The target was a bacterial acylphosphatase, a small enzyme that hydrolyses acyl phosphates. Its site combined a glycine-rich loop with exposed backbone, an adjoining alanine-rich helix and a second, nonpolar loop, with several arginines around them.

The target sequence was: MPIARFHIEGRVQGVGFRAATRAAAMRIGLVGYAMNRADGSVEVLACGSEAALAELHDWLTIGPALAQVDRVCVSEAPDAVVSNANFEIHRGRDS

The starting design was a helical minibinder of 83 residues: MSKEEKKQKALLKQLLEYAKKEGLTKEELDLIEEMFEDIVEDPHENEEARGVLGKVLEIESEELIEAFFKAMLEEAREIFKNQ

Modelled complex:
């Protein structure tokens, strides 16, 4: 299954972004995680079909109502470790 | 429990009661709670993020609170709109 890493910039922390992303990912059928980064961005790692990843990408360019998404960068992440059971919110900061 | 934490819990309770009266489903209510927890977890990650919920709690105007609630409900409904 393909794995993609998304880097989301904007007013995306403290606005429910990770929770909304998890709900969208679960509806689409993706596993992975959403995590706040120290620079104010959000990192999303998602695993699923190419069609599902494209749908998540489209959703991430908009985000939840309280967010202001300025930029979404995507890259392939074939070596990432992904839980195959759920989509997680990683709490706290990670590098 | 801090004064801020007490205010946050009271606001969440009001939000969930409002959402129930508006007829949101269990799944939508669960998402609202998760979004709220995400917001409160992160008010101190950077200075801009800490302002959203703080402004709602500090100002405490009925109009600002209602606008915040409506935004939360709208987001939850939108995510589940096509199910």
């Amino acid at each position: 299954m393909p794995i993609a890493r998304f880097h989301i910039e904007g007013r995306v922390q403290g606005v429910g972004f990770r929770a909304a992303t998890r709900a969208a990912a679960m509806r689409i059928g993706l596993v992975g995680y959403a995590m706040n980064r120290a620079d104010g961005s959000v990192e999303v790692l998602a695993c699923g079909s190419e069609a599902a990843l494209a749908e998540l990408h489209d959703w991430l360019t908009i985000g939840p109502a309280l967010a202001q998404v300025d930029r979404v960068c995507v890259s392939e992440a074939p070596d990432a470790v992904v839980s195959n059971a759920n989509f997680e919110i990683h709490r706290g900061r990670d590098s | 429990m801090s004064k801020e934490e007490k205010k946050q819990k009271a606001l969440l309770k009001q939000l969930l009661e409002y959402a129930k009266k508006e007829g949101l489903t269990k799944e939508e209510l669960d998402l609202i709670e998760e979004m709220f927890e995400d917001i409160v977890e992160d008010p101190h990650e950077n200075e801009e993020a800490r302002g959203v919920l703080g402004k709602v709690l500090e100002i405490e105007s009925e109009e600002l609170i209602e606008a915040f609630f409506k935004a939360m409900l709208e987001e939850a409904r939108e995510i589940f709109k096509n199910q």

All structures described here, like all gains, losses and ties in binding, were computed rather than measured.

The binder's second helix lay along the glycine-rich loop and adjoining helix. There Leu31, Met35 and Ile39 provided nonpolar contact, Asp42 made hydrogen bonds, and Glu34, Asp38 and Glu41 paired with target Arg22 or Arg18. From the fourth helix, Phe68, Ala71 and Glu75 covered the target's Pro64–Leu66 loop, while Ile79 met target Ala20 and Ala23. Each variant was built on the best design so far, and its replacements were kept only if it did better.

For the aspartate 38 to glycine variant, predicted affinity declined. Asp38 had hydrogen-bonded to the backbone of target Phe17, Arg18 and Ala19 and formed a salt bridge with Arg18. A carboxylate suits the free amide groups at the start of a helix, and glycine presumably offered nothing in its place. The variant could not be positioned reliably on the target.

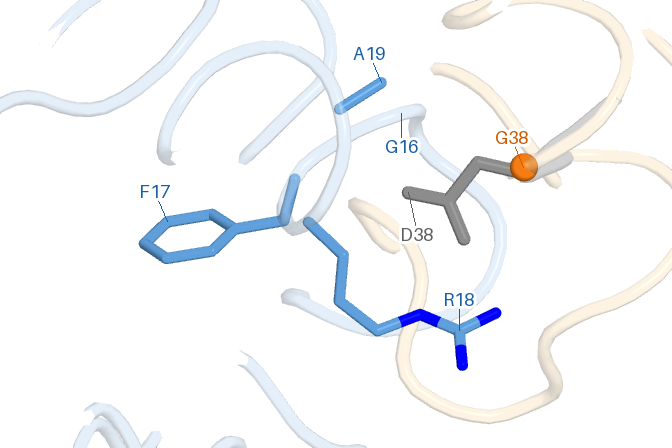
Aspartate 38 to glycine is overlaid on the earlier pose, with the old residue gray, the new orange, and target Gly16 to Ala19 blue. In every panel, a dashed line is a polar contact in that particular model; some don't hold up in repeat predictions, and the text doesn't count them.

With leucine 31 changed to tryptophan, modelled binding was weaker than for the starting design. Leu31 had rested against target Ala23. The much larger indole may have fitted poorly against that helix, although no dependable pose emerged to confirm this.

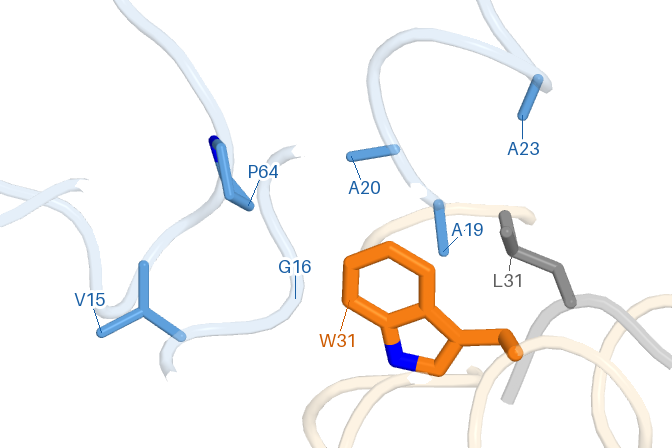
Leucine 31 to tryptophan is shown with target Ala19, Ala20 and Ala23.

Glutamate 75 to glutamine was predicted to be worse. Glu75 had lain against target Pro64 and hydrogen-bonded to the backbone of Ala65. Glutamine is similar in size and can also form hydrogen bonds, so with its pose uncertain, the loss had no clear explanation.

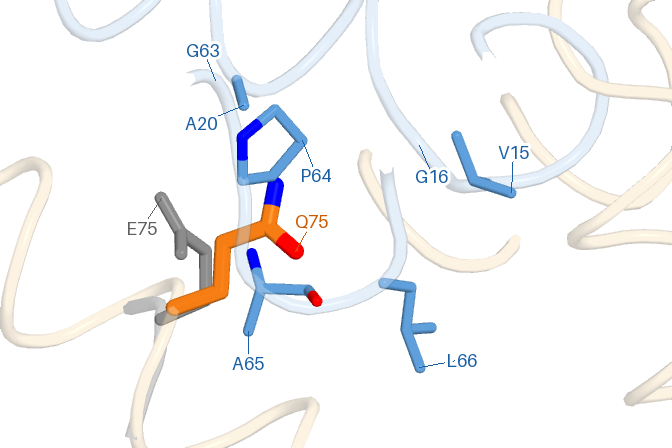
Glutamate 75 to glutamine is overlaid on the earlier pose beside target Pro64 and Ala65.

The glutamate 45 to lysine variant was expected to bind less tightly than the starting design. Glu45, on the second helix, had only grazed target Arg93. The new contacts could not be established, but a positive charge may have been unwelcome near that arginine.

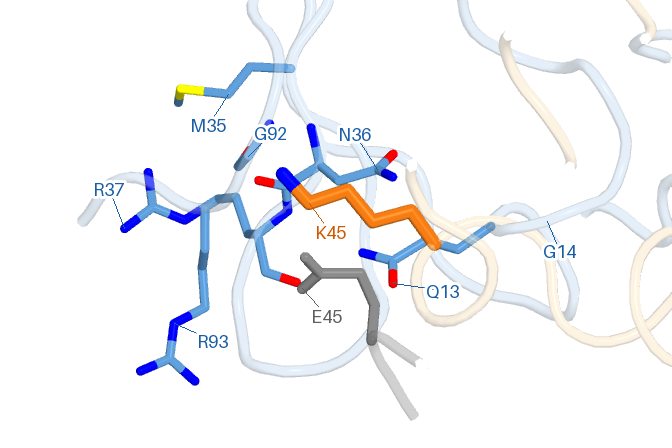
Glutamate 45 to lysine is overlaid on the earlier pose near target Arg37 and Arg93.

The computed outcome of combining glutamate 37 to glutamine, isoleucine 39 to aspartate and glutamate 75 to phenylalanine was a tie. Asp39 stayed against target Gly14 and Val15 and added hydrogen bonds to the backbone of Val15 and Gly16. Phe75 gave up the bond to target Ala65 but lay against Ala20, Trp59 and Pro64. Meanwhile Gln37 lost a faint contact with target Arg91, and binder Asp38 lost its backbone bonds to Arg18 and Ala19. These gains and losses may have cancelled.

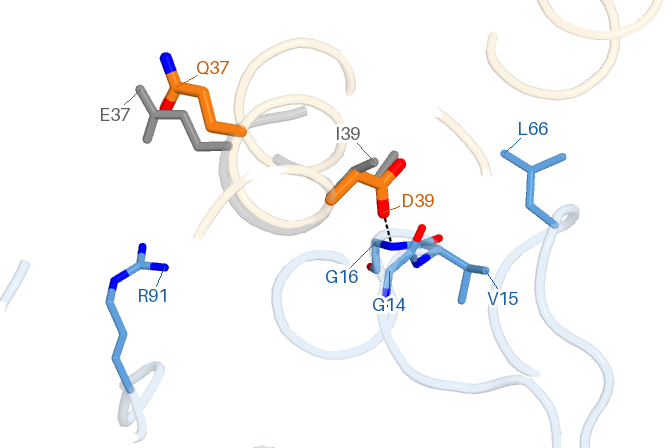
Isoleucine 39 to aspartate and glutamate 37 to glutamine appear with target Gly14, Val15, Gly16 and Arg91.

For the variant joining aspartate 38 to methionine, glutamate 41 to serine and glutamate 48 to serine, predicted affinity fell, and no reliable pose was found. Asp38 and Glu41 had both paired with target Arg18, whereas the loop residue Glu48 had no regular partner. Removing the two paired acids was a plausible cause, though the effects could not be separated.

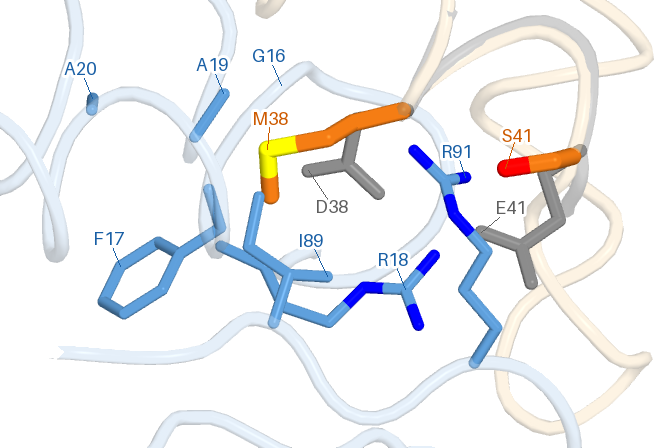
Aspartate 38 to methionine and glutamate 41 to serine are overlaid on the earlier pose near target Arg18 and Arg91.

With asparagine 46 to phenylalanine, alanine 71 to glycine and glutamate 75 to isoleucine in place, modelled binding was weaker and the pose uncertain. These replacements removed the side chains that had hydrogen-bonded to target Gln13 and Ala65, along with a methyl group beside Leu66. Any of them could have contributed, as could glycine's tendency to loosen a helix.

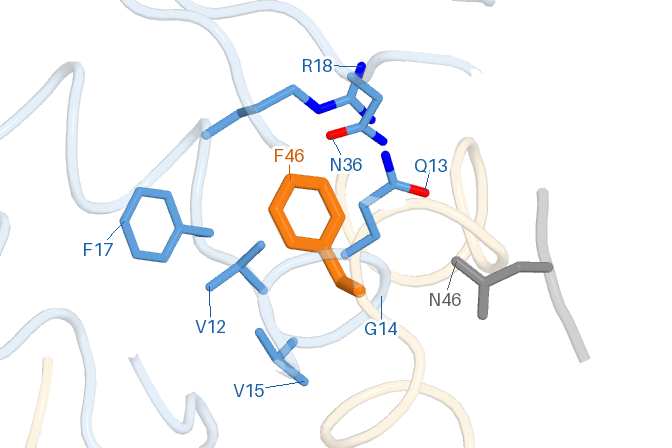
Asparagine 46 to phenylalanine is overlaid on the earlier pose near target Gln13 and Asn36.

Threonine 25 to serine, lysine 55 to proline and glutamate 60 to glutamine were together predicted to be better. None of these positions engaged the target consistently before or after, so contacts did not explain the gain. Positions 25 and 60 lay in loops, and proline might have adjusted the third helix, but no replacement could be credited alone. All three were carried forward.

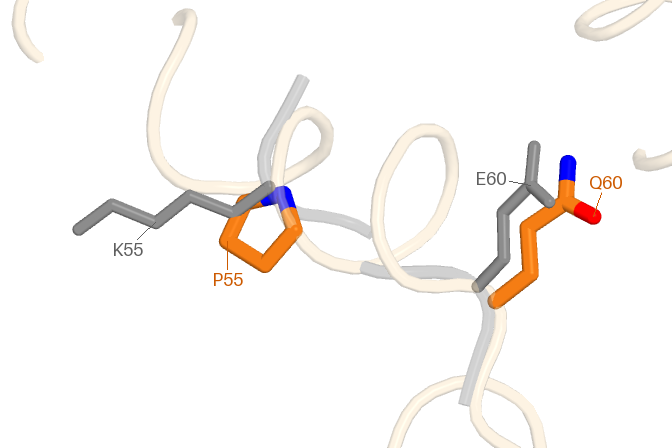
Lysine 55 to proline and glutamate 60 to glutamine are shown, with no target residue near enough to draw.

The glutamate 37 to aspartate variant was expected to bind about as well as the best design so far. Shortening this second-helix side chain preserved its charge and cost only a glancing contact with target Arg91, which apparently mattered little.

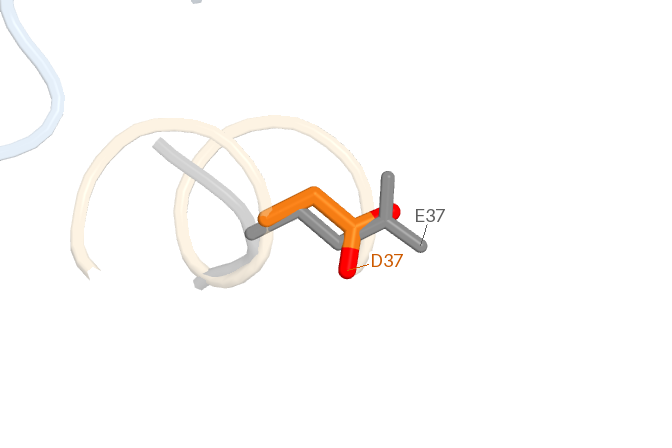
Glutamate 37 to aspartate is shown, with no target residue in drawing range.

The computed outcome for alanine 49 to valine was essentially no change. This loop residue went from brushing target Gln13 to resting against it, but extra nonpolar contact with a polar side chain seemed to offer little.

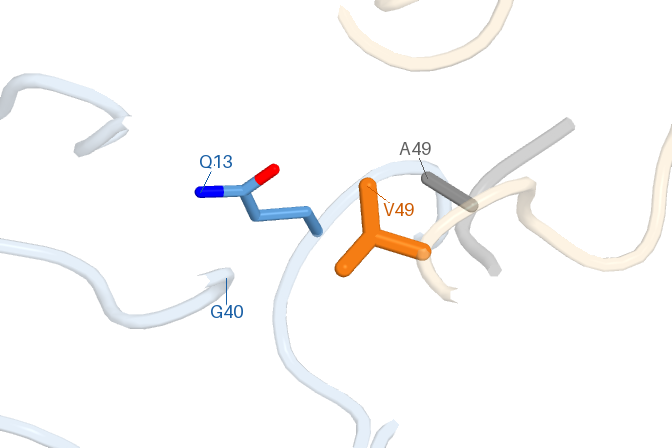
Alanine 49 to valine appears near target Gln13 and Gly40, with the old binder overlaid on the new pose.

For the aspartate 38 to tyrosine variant, predicted affinity dropped sharply, and no trustworthy pose remained. A neutral aromatic ring could not reproduce the carboxylate's salt bridge to target Arg18 or its set of backbone bonds, on which this design apparently depended.

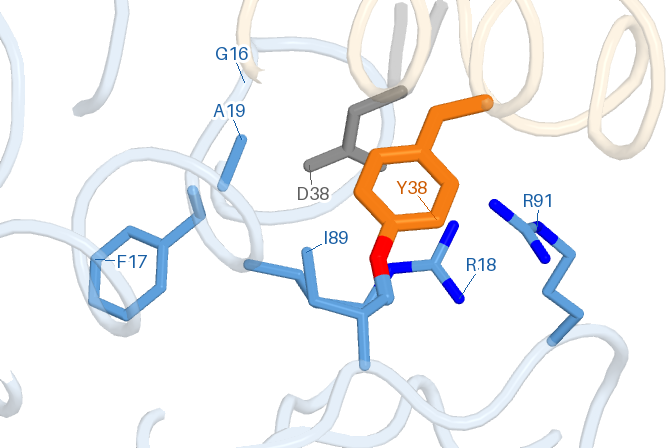
Aspartate 38 to tyrosine is shown with target Gly16 to Ala19, Ile89 and Arg91.

With glutamate 75 changed to methionine, modelled binding was about the same as for the best design so far. Methionine lost the hydrogen bond to target Ala65 but lay along Pro64, Ala65 and Leu66, and this broader nonpolar contact may have compensated.

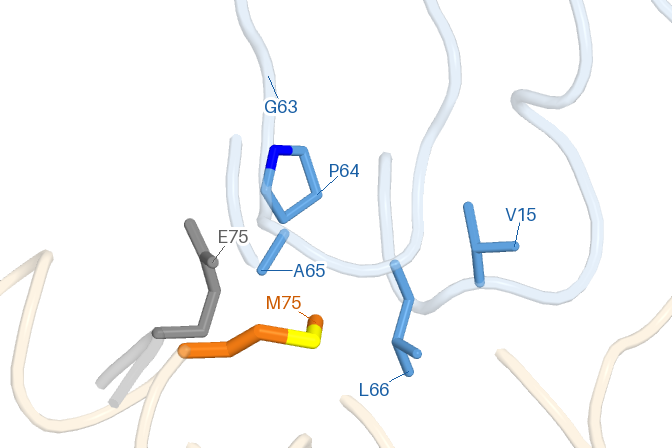
Glutamate 75 to methionine is shown beside target Pro64, Ala65 and Leu66.

Isoleucine 39 to tyrosine was predicted to be far worse. Ile39 had fitted against target Gly14 and Val15. The variant could not be placed with confidence, but a large ring probably lacked room so near the backbone, where the smaller aspartate had been tolerated in combination.

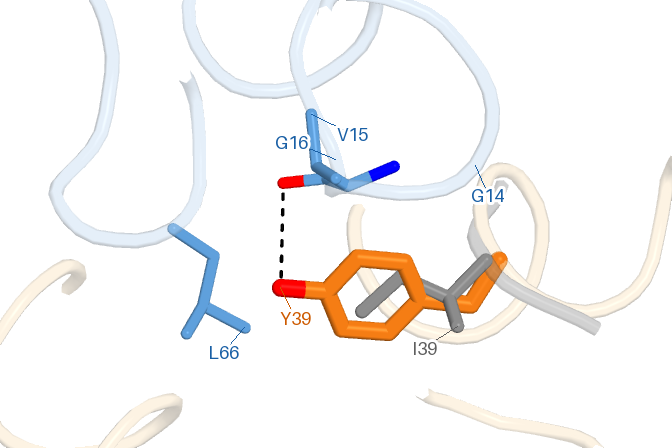
Isoleucine 39 to tyrosine is shown with target Gly14, Val15, Gly16 and Leu66.

The glutamate 75 to threonine variant was expected to bind far more tightly than the best design so far. Threonine kept both the contact with target Pro64 and the hydrogen bond to the Ala65 backbone. Elsewhere, binder Glu45 gained a salt bridge with target Arg93 and binder Glu74 settled against Ala65, although Asp38 lost its bond to target Phe17. Reaching the same backbone with a shorter side chain may have seated the binder better. Thr75 was carried forward.

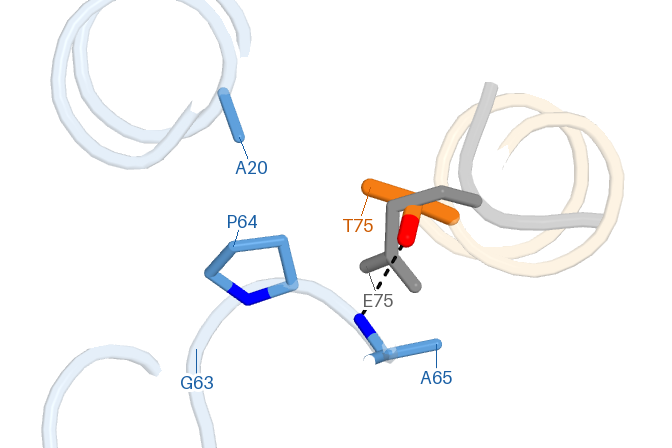
Glutamate 75 to threonine is shown with target Ala20, Pro64 and Ala65.

The computed outcome for proline 43 to tyrosine was a large gain. Neither residue made lasting contact with the target, so the effect was probably indirect, perhaps a relaxation of the second helix once proline was gone. Binder Asn46 regained a hydrogen bond to target Gln13, and binder Val52 reached Arg11. Binder Glu45 and Gln83 lost their contacts with target Arg93 and Arg27, respectively. Tyr43 was kept.

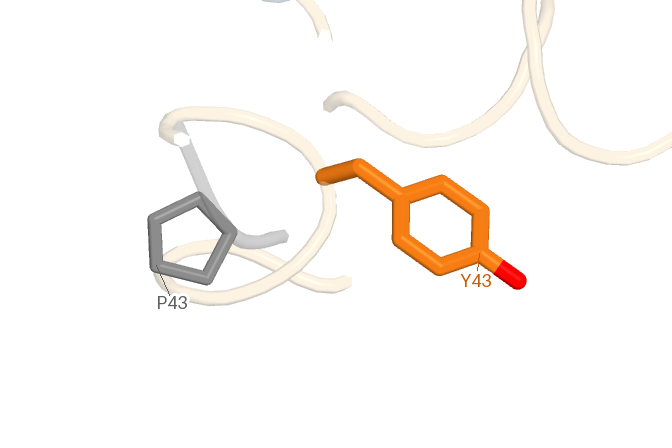
Proline 43 to tyrosine is shown, with no target residue close enough to include.

For the variant combining glutamate 4 to leucine, alanine 49 to methionine and glutamate 74 to serine, predicted affinity declined. Position 4, in the first helix, stayed out of the interface. Ala49 and Glu74 had rested on target Gln13 and Ala65, whereas Met49 only skimmed Gln13 and Gly40, and Ser74 scarcely reached Ala65. The newly gained contacts of binder Asn46 and Val52 also disappeared, suggesting a looser fit that could not be assigned to one replacement.

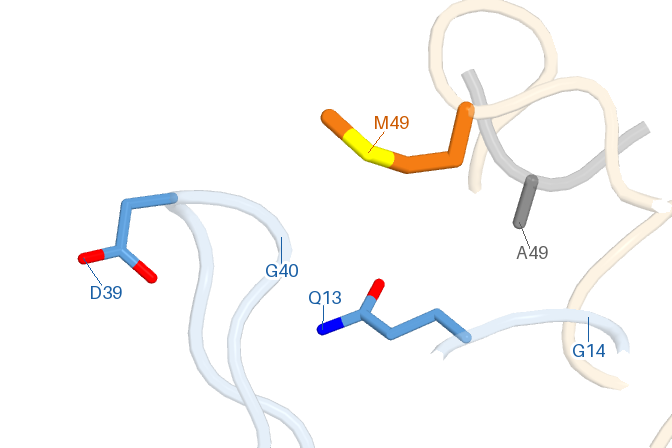
Alanine 49 to methionine is shown with target Gln13 and Gly40.

With aspartate 38 changed to tyrosine again, now alongside Thr75 and Tyr43, modelled binding was about the same as for the best design so far. The salt bridge and backbone bonds were lost, but the ring lay against target Arg18 and Ile89, and binder Glu34 gained contact with Ala19. The improved interface may have held the binder in place well enough to absorb a previously costly replacement. Asp38 was retained.

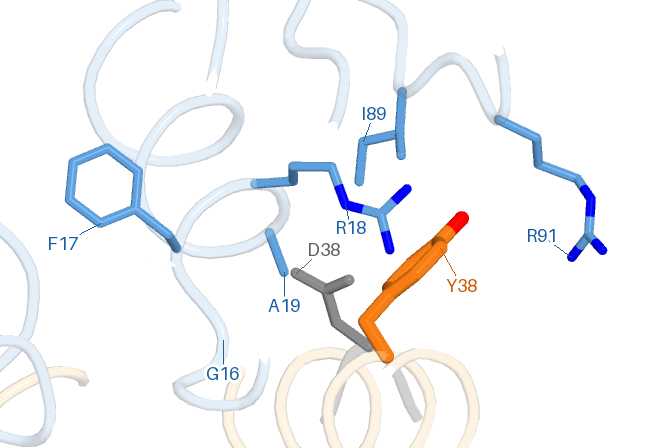
Aspartate 38 to tyrosine is shown with target Arg18, Ala19 and Ile89.

Glutamate 41 to aspartate was predicted to make no appreciable difference. Glu41 had formed salt bridges with target Arg18 and Arg91 and a hydrogen bond to the Gly92 backbone. The shorter acid kept only the bridge to Arg91, which suggested that charge mattered more than reach. Glu41 remained.

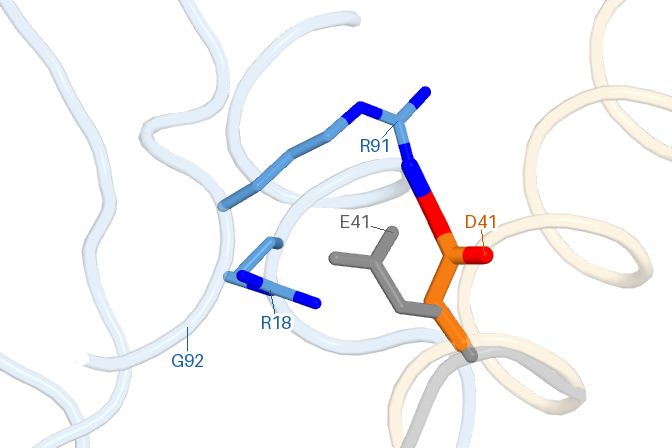
Glutamate 41 to aspartate is shown with target Arg18, Arg91 and Gly92.

The best design overall carried Ser25, Tyr43, Pro55, Gln60 and Thr75 and was predicted to bind far better than the start, with a confidently modelled interface. Its sequence was: MSKEEKKQKALLKQLLEYAKKEGLSKEELDLIEEMFEDIVEDYHENEEARGVLGPVLEIQSEELIEAFFKAMLETAREIFKNQ

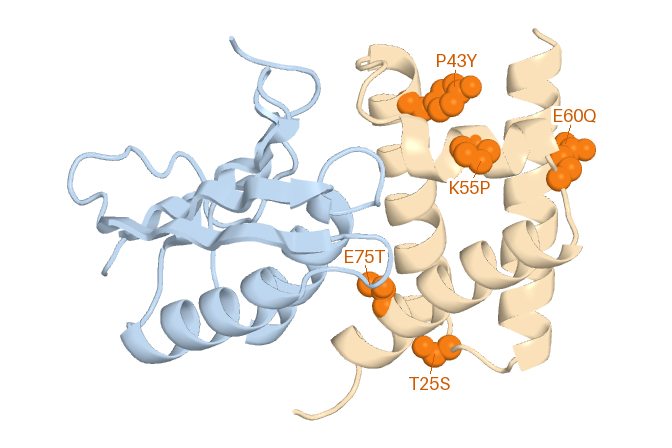
The final complex is shown with the target pale blue, the binder pale orange and the replaced side chains as orange spheres.

The predictions favored an acidic second helix facing the target's arginines and exposed backbone. Binder Glu34 paired with Arg22, Asp38 and Asp42 engaged Arg18 and nearby backbone, and an acid at position 41 met Arg91. Aliphatic side chains at binder positions 31, 35 and 39 covered the target's alanines and glycine-rich loop, Val52, Phe68, Ala71 and Met72 gathered around target Leu66, and binder Glu78 and Ile79 met Trp59. At position 75, a small, hydrogen-bonding threonine fared best, and at position 43 tyrosine was much preferred to proline despite having no steady target partner.

The predictions disfavored large aromatics at binder positions 31 and 39, lysine at 45, glutamine at 75 and glycine at 38. Aspartate was the safest choice at 38, where tyrosine was tolerated only after the design had improved elsewhere.